# A nanobody against a MafI family immunity protein

The surface we are looking at belongs to a MafI family immunity protein from Streptomycetaceae. The nanobody covered a mostly helical face, where glutamates lay among aromatic and aliphatic side chains, and reached the neighbouring loops. None of these binders was made or assayed; the structures and outcomes are all predictions.

Here is the target: MTVDRGAVQASWNRTRNHLDAARAHLTGLANIDLSATLEFLEHNELELAFDCLVDLGHDLDLPLAFWQHLDRAAREMGLYSDALHTPHLTAADLCRRHLAAASEQERPPLTR

And here is the starting nanobody: QLQLVESGGGLVQPGGSLRLSCEASGFTFDDDHNGWYRQAPGKQRELVAFIFSDGRTYYADSVKGRFTISRDNAKNTVYLQMNSLRPEDTAIYYCATSVPSFWSPRGNKHYWGKGTPVTVSS

A model of the two together, with the target as the first chain:
Amino acid sequence: MTVDRGAVQASWNRTRNHLDAARAHLTGLANIDLSATLEFLEHNELELAFDCLVDLGHDLDLPLAFWQHLDRAAREMGLYSDALHTPHLTAADLCRRHLAAASEQERPPLTR
Amino acid sequence: QLQLVESGGGLVQPGGSLRLSCEASGFTFDDDHNGWYRQAPGKQRELVAFIFSDGRTYYADSVKGRFTISRDNAKNTVYLQMNSLRPEDTAIYYCATSVPSFWSPRGNKHYWGKGTPVTVSS
Repeated sequence: MTVDRGAVQASWNRTRNHLDAARAHLTGLANIDLSATLEFLEHNELELAFDCLVDLGHDLDLPLAFWQHLDRAAREMGLYSDALHTPHLTAADLCRRHLAAASEQERPPLTR
Repeated sequence: QLQLVESGGGLVQPGGSLRLSCEASGFTFDDDHNGWYRQAPGKQRELVAFIFSDGRTYYADSVKGRFTISRDNAKNTVYLQMNSLRPEDTAIYYCATSVPSFWSPRGNKHYWGKGTPVTVSS
């Protein structure tokens, strides 16, 4: 029985696309150094690249889309399941909290 | 079964130095990356320093110029030399290793040590 390497590669590519989309929100900002994020992505350190983006972004006023892309990457990597079993606060927990806060700010008006 | 054991933590005065060691046992990968993280009470865990298998390094801004990560593959040991220590460096320091995996949705898999406490206090 063979493991579906095509499915794993497709999963990694979706994660990279989301991380790249989130990273684009930080590109060009003063005092933001993305070199670590790019180095981690280059070496297939997808979770560390995610962690770097959360750390860089959690003190900034970033739009909902930034957190939505990070949330999709976290779901693709299964990071929310790990958070239930770790004694440490994780970047995934921070991402979920920031996503909720940003969603409240951009919630559409109630419709009838 | 890979095990990581940190040592070298302790109590030190501001301006002092400590050298942390992290010894890996069980199984060693040539393609491993290694990192040091820290977590202070009530704060989130943060990456402090990282060394890639090719020897390139990363440091958090808060420790650049003061901390140096290094690796001795013959001893399966990763070091963190901490100089000019400050009270805000007080934390539990964790060693981590990151190994290649073709089957993980996260790319590399991470393994963590149990931590070694560092206290910087006058």

Numbering runs sequentially along each chain, without an antibody scheme. Each candidate was built on the best design so far, the current lead, and compared with it.

## CDR3 and the acidic patch

The first candidate combined Ser101→Pro and Arg106→Tyr in CDR3, and was predicted to bind worse. Either residue at 101 only grazed target Trp12. Arg106, however, had formed salt bridges with target Glu47 and Asp82 while lying against Met77 and Leu79. Tyrosine kept only Met77, so the lost charge pairing may have contributed, though proline could also have constrained the loop.

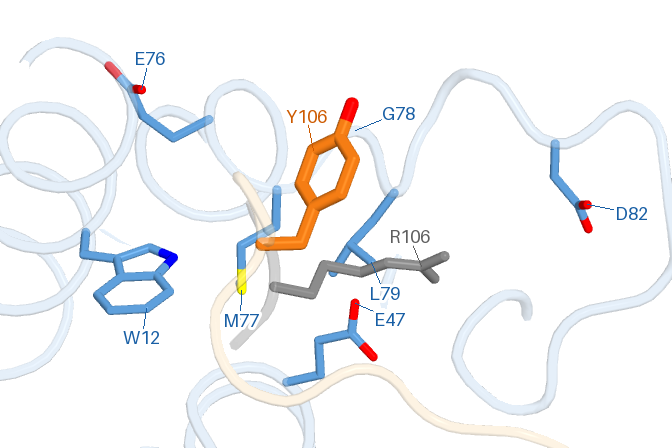
Arg106→Tyr near target Glu47, Met77, Leu79 and Asp82, with the old side chain gray, the new one orange and target residues blue. Dashes in these pictures mark polar contacts in a single prediction; only those that persist from model to model count as bonds in the text.

Ser98→Phe with Gly107→Leu ranked far worse. Ser98 had hydrogen-bonded to target Glu45, and Gly107 had brushed target Trp12, Asn44 and Leu46. Neither new side chain could be placed reliably, so crowding at these small CDR3 residues is only a guess.

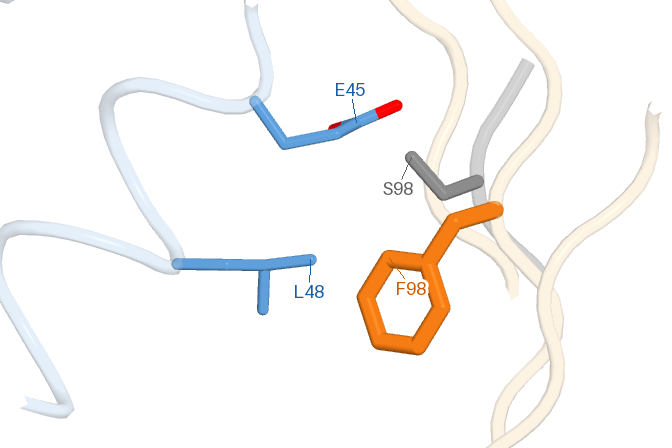
Ser98→Phe beside target Glu45 and Leu48.

Ser98→His and Arg106→Asn together were predicted to be neutral. Histidine kept the hydrogen bond to target Glu45 and settled against it and Leu48, while binder His110 lost its bond to that glutamate and its contact with that leucine. Asparagine exchanged the salt bridges for hydrogen bonds to target Glu47 and, backbone to backbone, Leu46. Gains and losses apparently balanced.

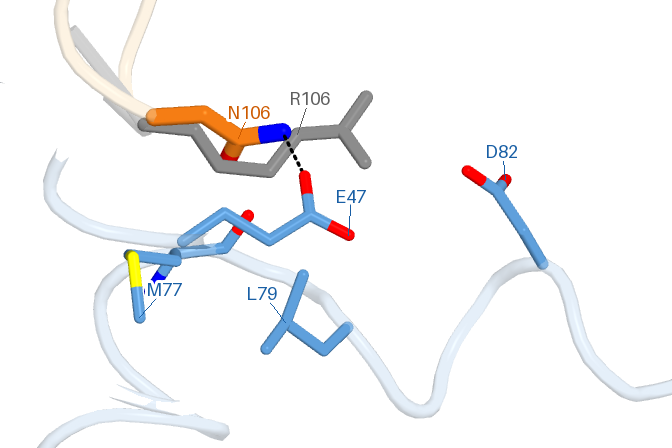
Arg106→Asn among target Glu47, Met77, Leu79 and Asp82.

## CDR2 and the helix around target Phe40

A candidate carrying Phe50→Val in CDR2 and Ser104→Arg in CDR3 scored below the current lead. Phe50 had spanned target Phe40 and Leu48, but the shorter valine reached only Phe40. Position 104 kept its backbone hydrogen bond to target Trp12, although neighbouring Pro105 came away from target Met77. Reduced hydrophobic contact is a plausible explanation.

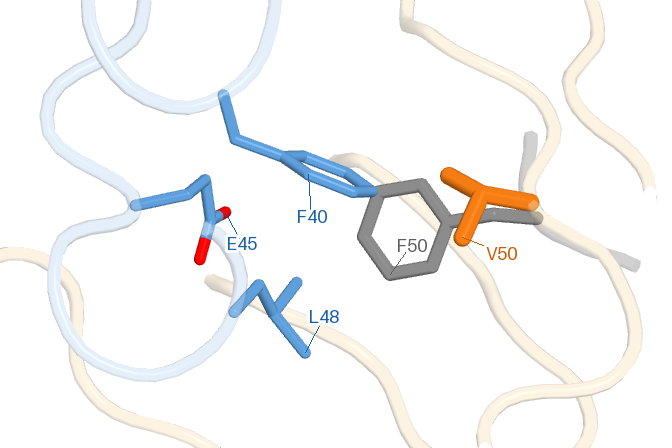
Phe50→Val facing target Phe40, Glu45 and Leu48.

Phe52→Gly with Gly107→Asn was predicted to destabilize the complex greatly. The Phe52 ring had rested on target Glu39, Phe40 and His43, and glycine has no side chain to cover them. With neither new residue reliably positioned, that loss could not be separated from the cost of giving up glycine at 107.

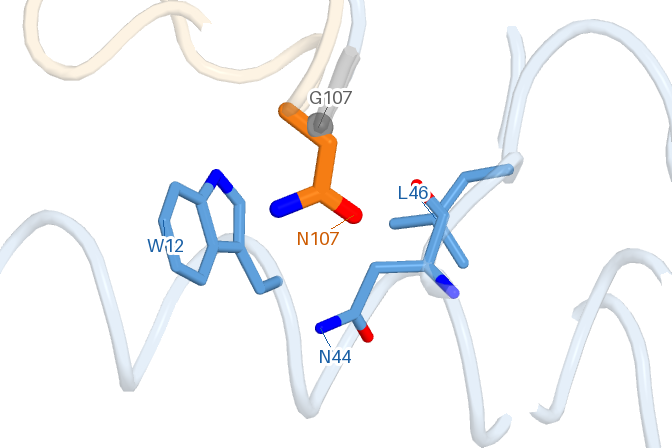
Gly107→Asn near target Trp12, Asn44 and Leu46.

Two CDR2 replacements, Phe52→Leu and Tyr58→Phe, left the ranking about unchanged. Leucine held target Phe40 and His43 but let go of Glu39. Position 58, previously against target Ala36, now also reached Glu39 and Phe40, so the pair still covered the same patch.

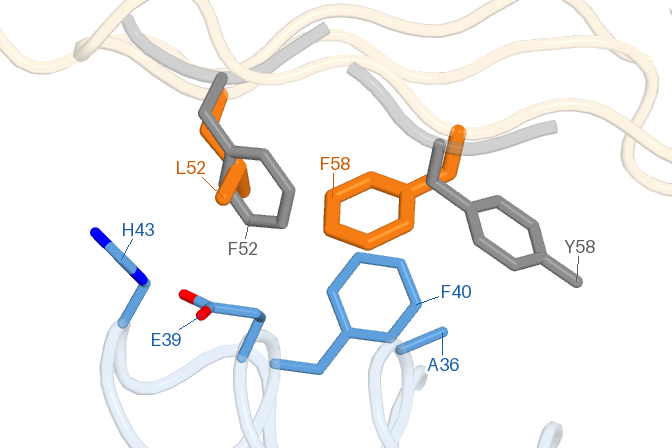
Phe52→Leu and Tyr58→Phe along target Ala36, Glu39, Phe40 and His43.

Tyr58→Ala with Pro105→Ser scored about level with the current lead. Alanine only skimmed target Ala36 and Phe40. In CDR3, serine traded proline's nonpolar contact with target Met77 for a hydrogen bond to the Glu76 backbone. Neither ring seemed indispensable, and the starting design remained the current lead.

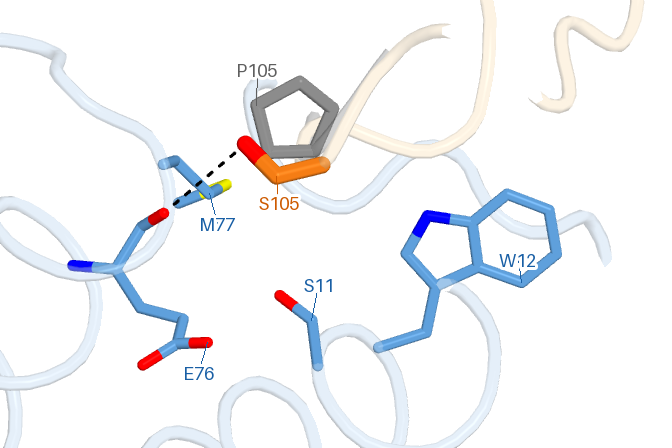
Pro105→Ser near target Trp12, Glu76 and Met77.

## The CDR3 tip and its surroundings

Phe102→Asp with Arg106→Tyr was predicted to bind about as well as the current lead. Aspartate preserved phenylalanine's contact with target Arg5 and added a salt bridge to it. Tyrosine again lacked arginine's salt bridges, but this time lay against target Met77 and Leu79 and made a backbone hydrogen bond with Leu46. The new interactions may have offset the missing arginine.

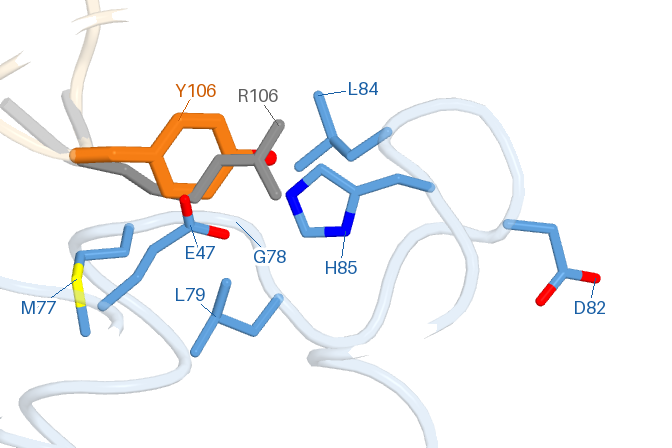
Arg106→Tyr amid target Glu47, Met77, Leu79 and Asp82.

Phe102→Trp with Trp103→Glu was predicted to bind better. Where phenylalanine had met only target Arg5, the larger indole spread across Arg5, Val8 and Trp12. Glutamate at 103 retained little of the old contact with target Val3. Elsewhere, binder Gln39 gained a hydrogen bond to target His88, and binder Arg106 a backbone one to target Leu46. Broader packing at 102 is an attractive explanation, though neither replacement was tried alone. Both were carried forward.

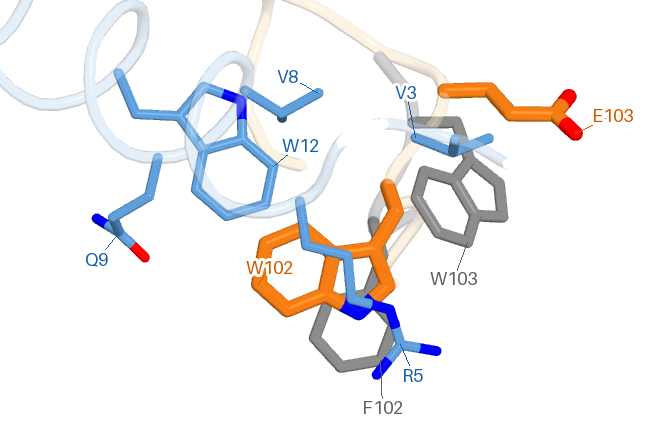
Phe102→Trp and Trp103→Glu beside target Val3, Arg5, Val8 and Trp12.

Phe29→Ser in CDR1 and Lys109→Val in CDR3 together scored above the current lead, and both were kept. Neither position touched the target consistently, before or after. Binder His33 gained a hydrogen bond to target Glu45, while binder Gln39 and Asn108 lost theirs to target His88 and Asn44, respectively. The contacts did not explain the improvement.

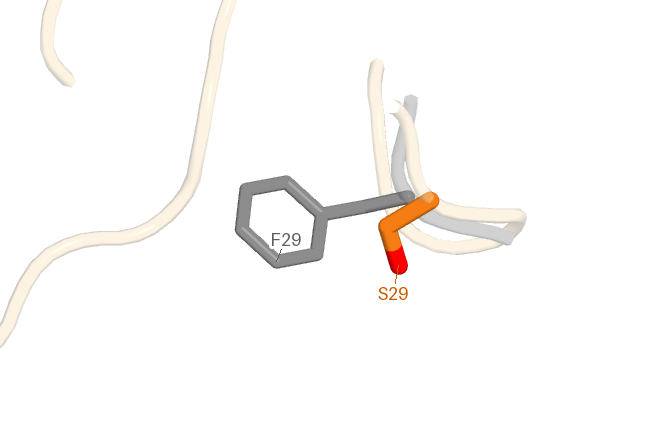
Phe29→Ser, with no target residue close enough to draw.

Trp102→Asp with Glu103→Leu was predicted to be deleterious. Aspartate again paired with target Arg5 but gave up Val8 and Trp12. Glu103 had by now settled against target Val3, whereas leucine merely brushed Val8, and binder Arg106 lost its packing against target Asp82. The new salt bridge apparently could not repay these losses.

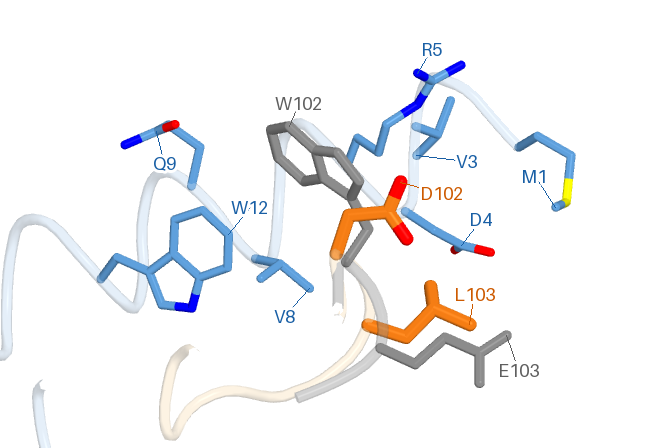
Trp102→Asp and Glu103→Leu near target Val3, Arg5, Val8 and Trp12.

## Around target Glu39 and Glu45

With His33→Asn in CDR1 and Phe52→Pro in CDR2, the next candidate ranked far worse. Asparagine kept the hydrogen bond to target Glu45 but lost histidine's packing against it and His43. Proline touched only target His43, and binder Arg56 lost its salt bridge and packing with target Glu39. Binder Arg106 also eased away from target Asp82. Proline may have distorted CDR2, compounding the loss of two aromatic rings.

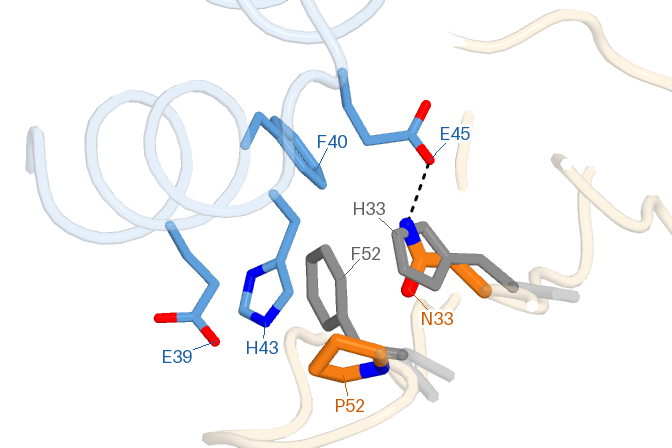
Phe52→Pro and His33→Asn facing target Glu39, Phe40, His43 and Glu45.

Arg56→Lys in CDR2 with Asn108→Arg in CDR3 was predicted to stabilize the complex, and became the current lead. Lysine kept the packing and salt bridge with target Glu39 but dropped a bridge to Glu42. Asn108 had simply rested against target Glu45, and arginine added a salt bridge there. Placing a positive charge beside that glutamate was the likelier source of the gain, although the replacements were only assessed together.

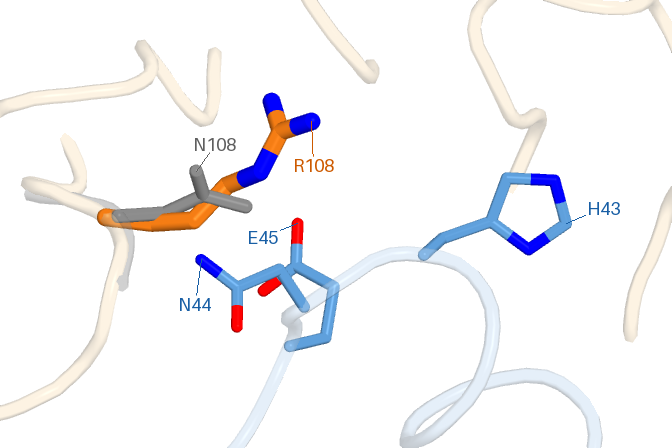
Asn108→Arg beside target His43, Asn44 and Glu45.

Phe52→Trp with Ser98→Thr was predicted to be neutral. Tryptophan covered target Glu39, Phe40 and His43, just as phenylalanine had. Threonine kept the hydrogen bond to target Glu45 and added packing. Meanwhile, binder Asp54 and His110 lost hydrogen bonds to target His43 and Glu45, respectively, and binder Tyr58 left target Phe40. The added bulk seemed to come at its neighbours' expense.

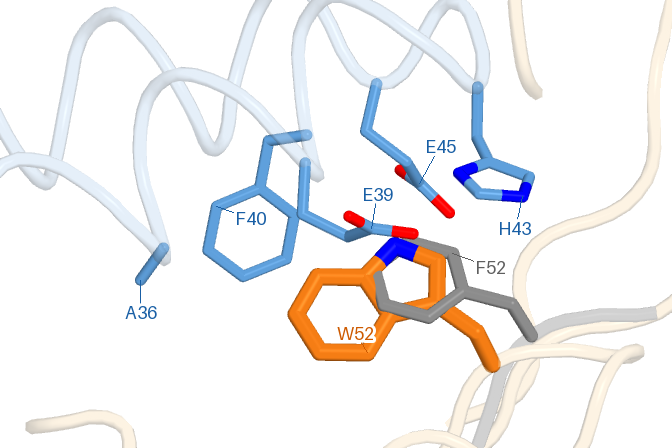
Phe52→Trp over target Glu39, Phe40 and His43.

The pairing of Trp102→Gln and Arg106→His scored below the current lead. Glutamine lost target Arg5 and scarcely reached Val8 and Trp12. Histidine hydrogen-bonded to target Glu47 and touched Met77, but lacked arginine's salt bridges and its hydrogen bonds to the backbone of target Met77 and Gly78. Both CDR3 sites lost contact, and either could account for the decline.

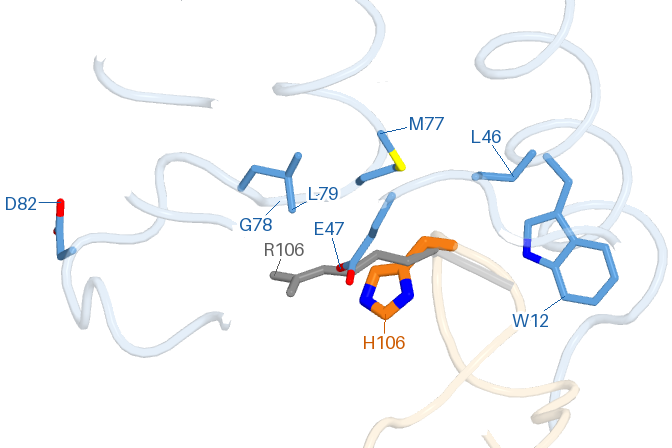
Arg106→His among target Glu47, Met77, Gly78, Leu79 and Asp82.

Lys56→Asp with Ser98→Phe was predicted to bind worse. Aspartate put a negative charge beside target Glu39, where lysine had made a salt bridge. Phenylalanine lay against target Glu45 and Leu48 without serine's hydrogen bond, and binder His110 lost its hold on both. New framework contacts with target Pro87 and Thr90 apparently did not outweigh the repulsion and missing hydrogen bonds.

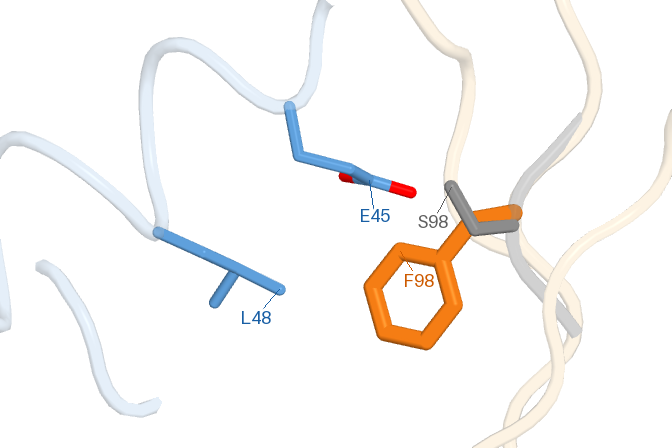
Ser98→Phe next to target Glu45 and Leu48.

Phe52→Asn with Tyr58→Arg ranked about the same as the current lead, which stayed in place. Asparagine exchanged the ring's packing for a hydrogen bond to target Glu39. Arginine kept target Ala36, left Phe40, hydrogen-bonded to Ser35 and formed a salt bridge with Glu39. Binder Asp54 lost its bond to target His43. Here, polar interactions seemed able to stand in for aromatic packing.

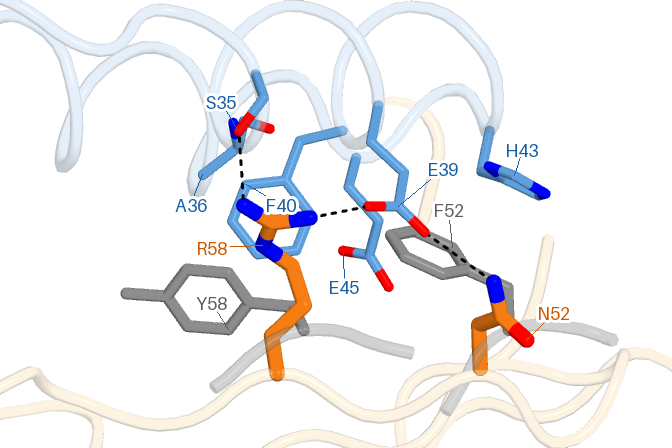
Tyr58→Arg and Phe52→Asn along target Ser35, Ala36, Glu39, Phe40 and His43.

## The whole interface

The best design carried Phe29→Ser, Arg56→Lys, Phe102→Trp, Trp103→Glu, Asn108→Arg and Lys109→Val. It ranked far better than the start, and its interface was predicted with confidence.

Here is its sequence: QLQLVESGGGLVQPGGSLRLSCEASGFTSDDDHNGWYRQAPGKQRELVAFIFSDGKTYYADSVKGRFTISRDNAKNTVYLQMNSLRPEDTAIYYCATSVPSWESPRGRVHYWGKGTPVTVSS

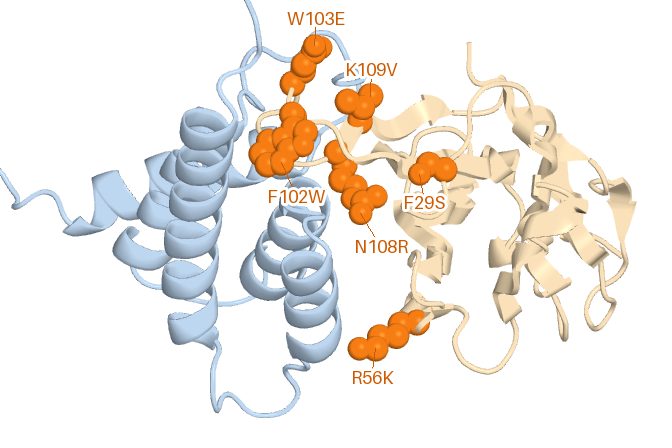
The final complex, with the target pale blue, the binder pale orange and side chains that differ from the start as orange spheres.

So what does this target want? The predictions favored positive side chains facing its acids: binder Lys56 at target Glu39, binder Arg108 at target Glu45, and binder Arg106 between target Glu47 and Asp82. That last arginine could be exchanged without loss when other interactions appeared. They also favored hydrogen-bond donors at binder positions 33, 98 and 110, gathered around target Glu45.

For packing, the preferred designs had tryptophan at binder position 102, across target Arg5, Val8 and Trp12, and phenylalanine at binder position 50, over target Phe40 and Leu48. Binder positions 52 and 58 were more forgiving, accepting aromatic, aliphatic or suitably paired polar residues.

The predictions argued against an acid at binder position 56, phenylalanine at 98, glycine or proline at 52, and replacing Gly107. Because every replacement came with a partner, each of those cautions remains an inference.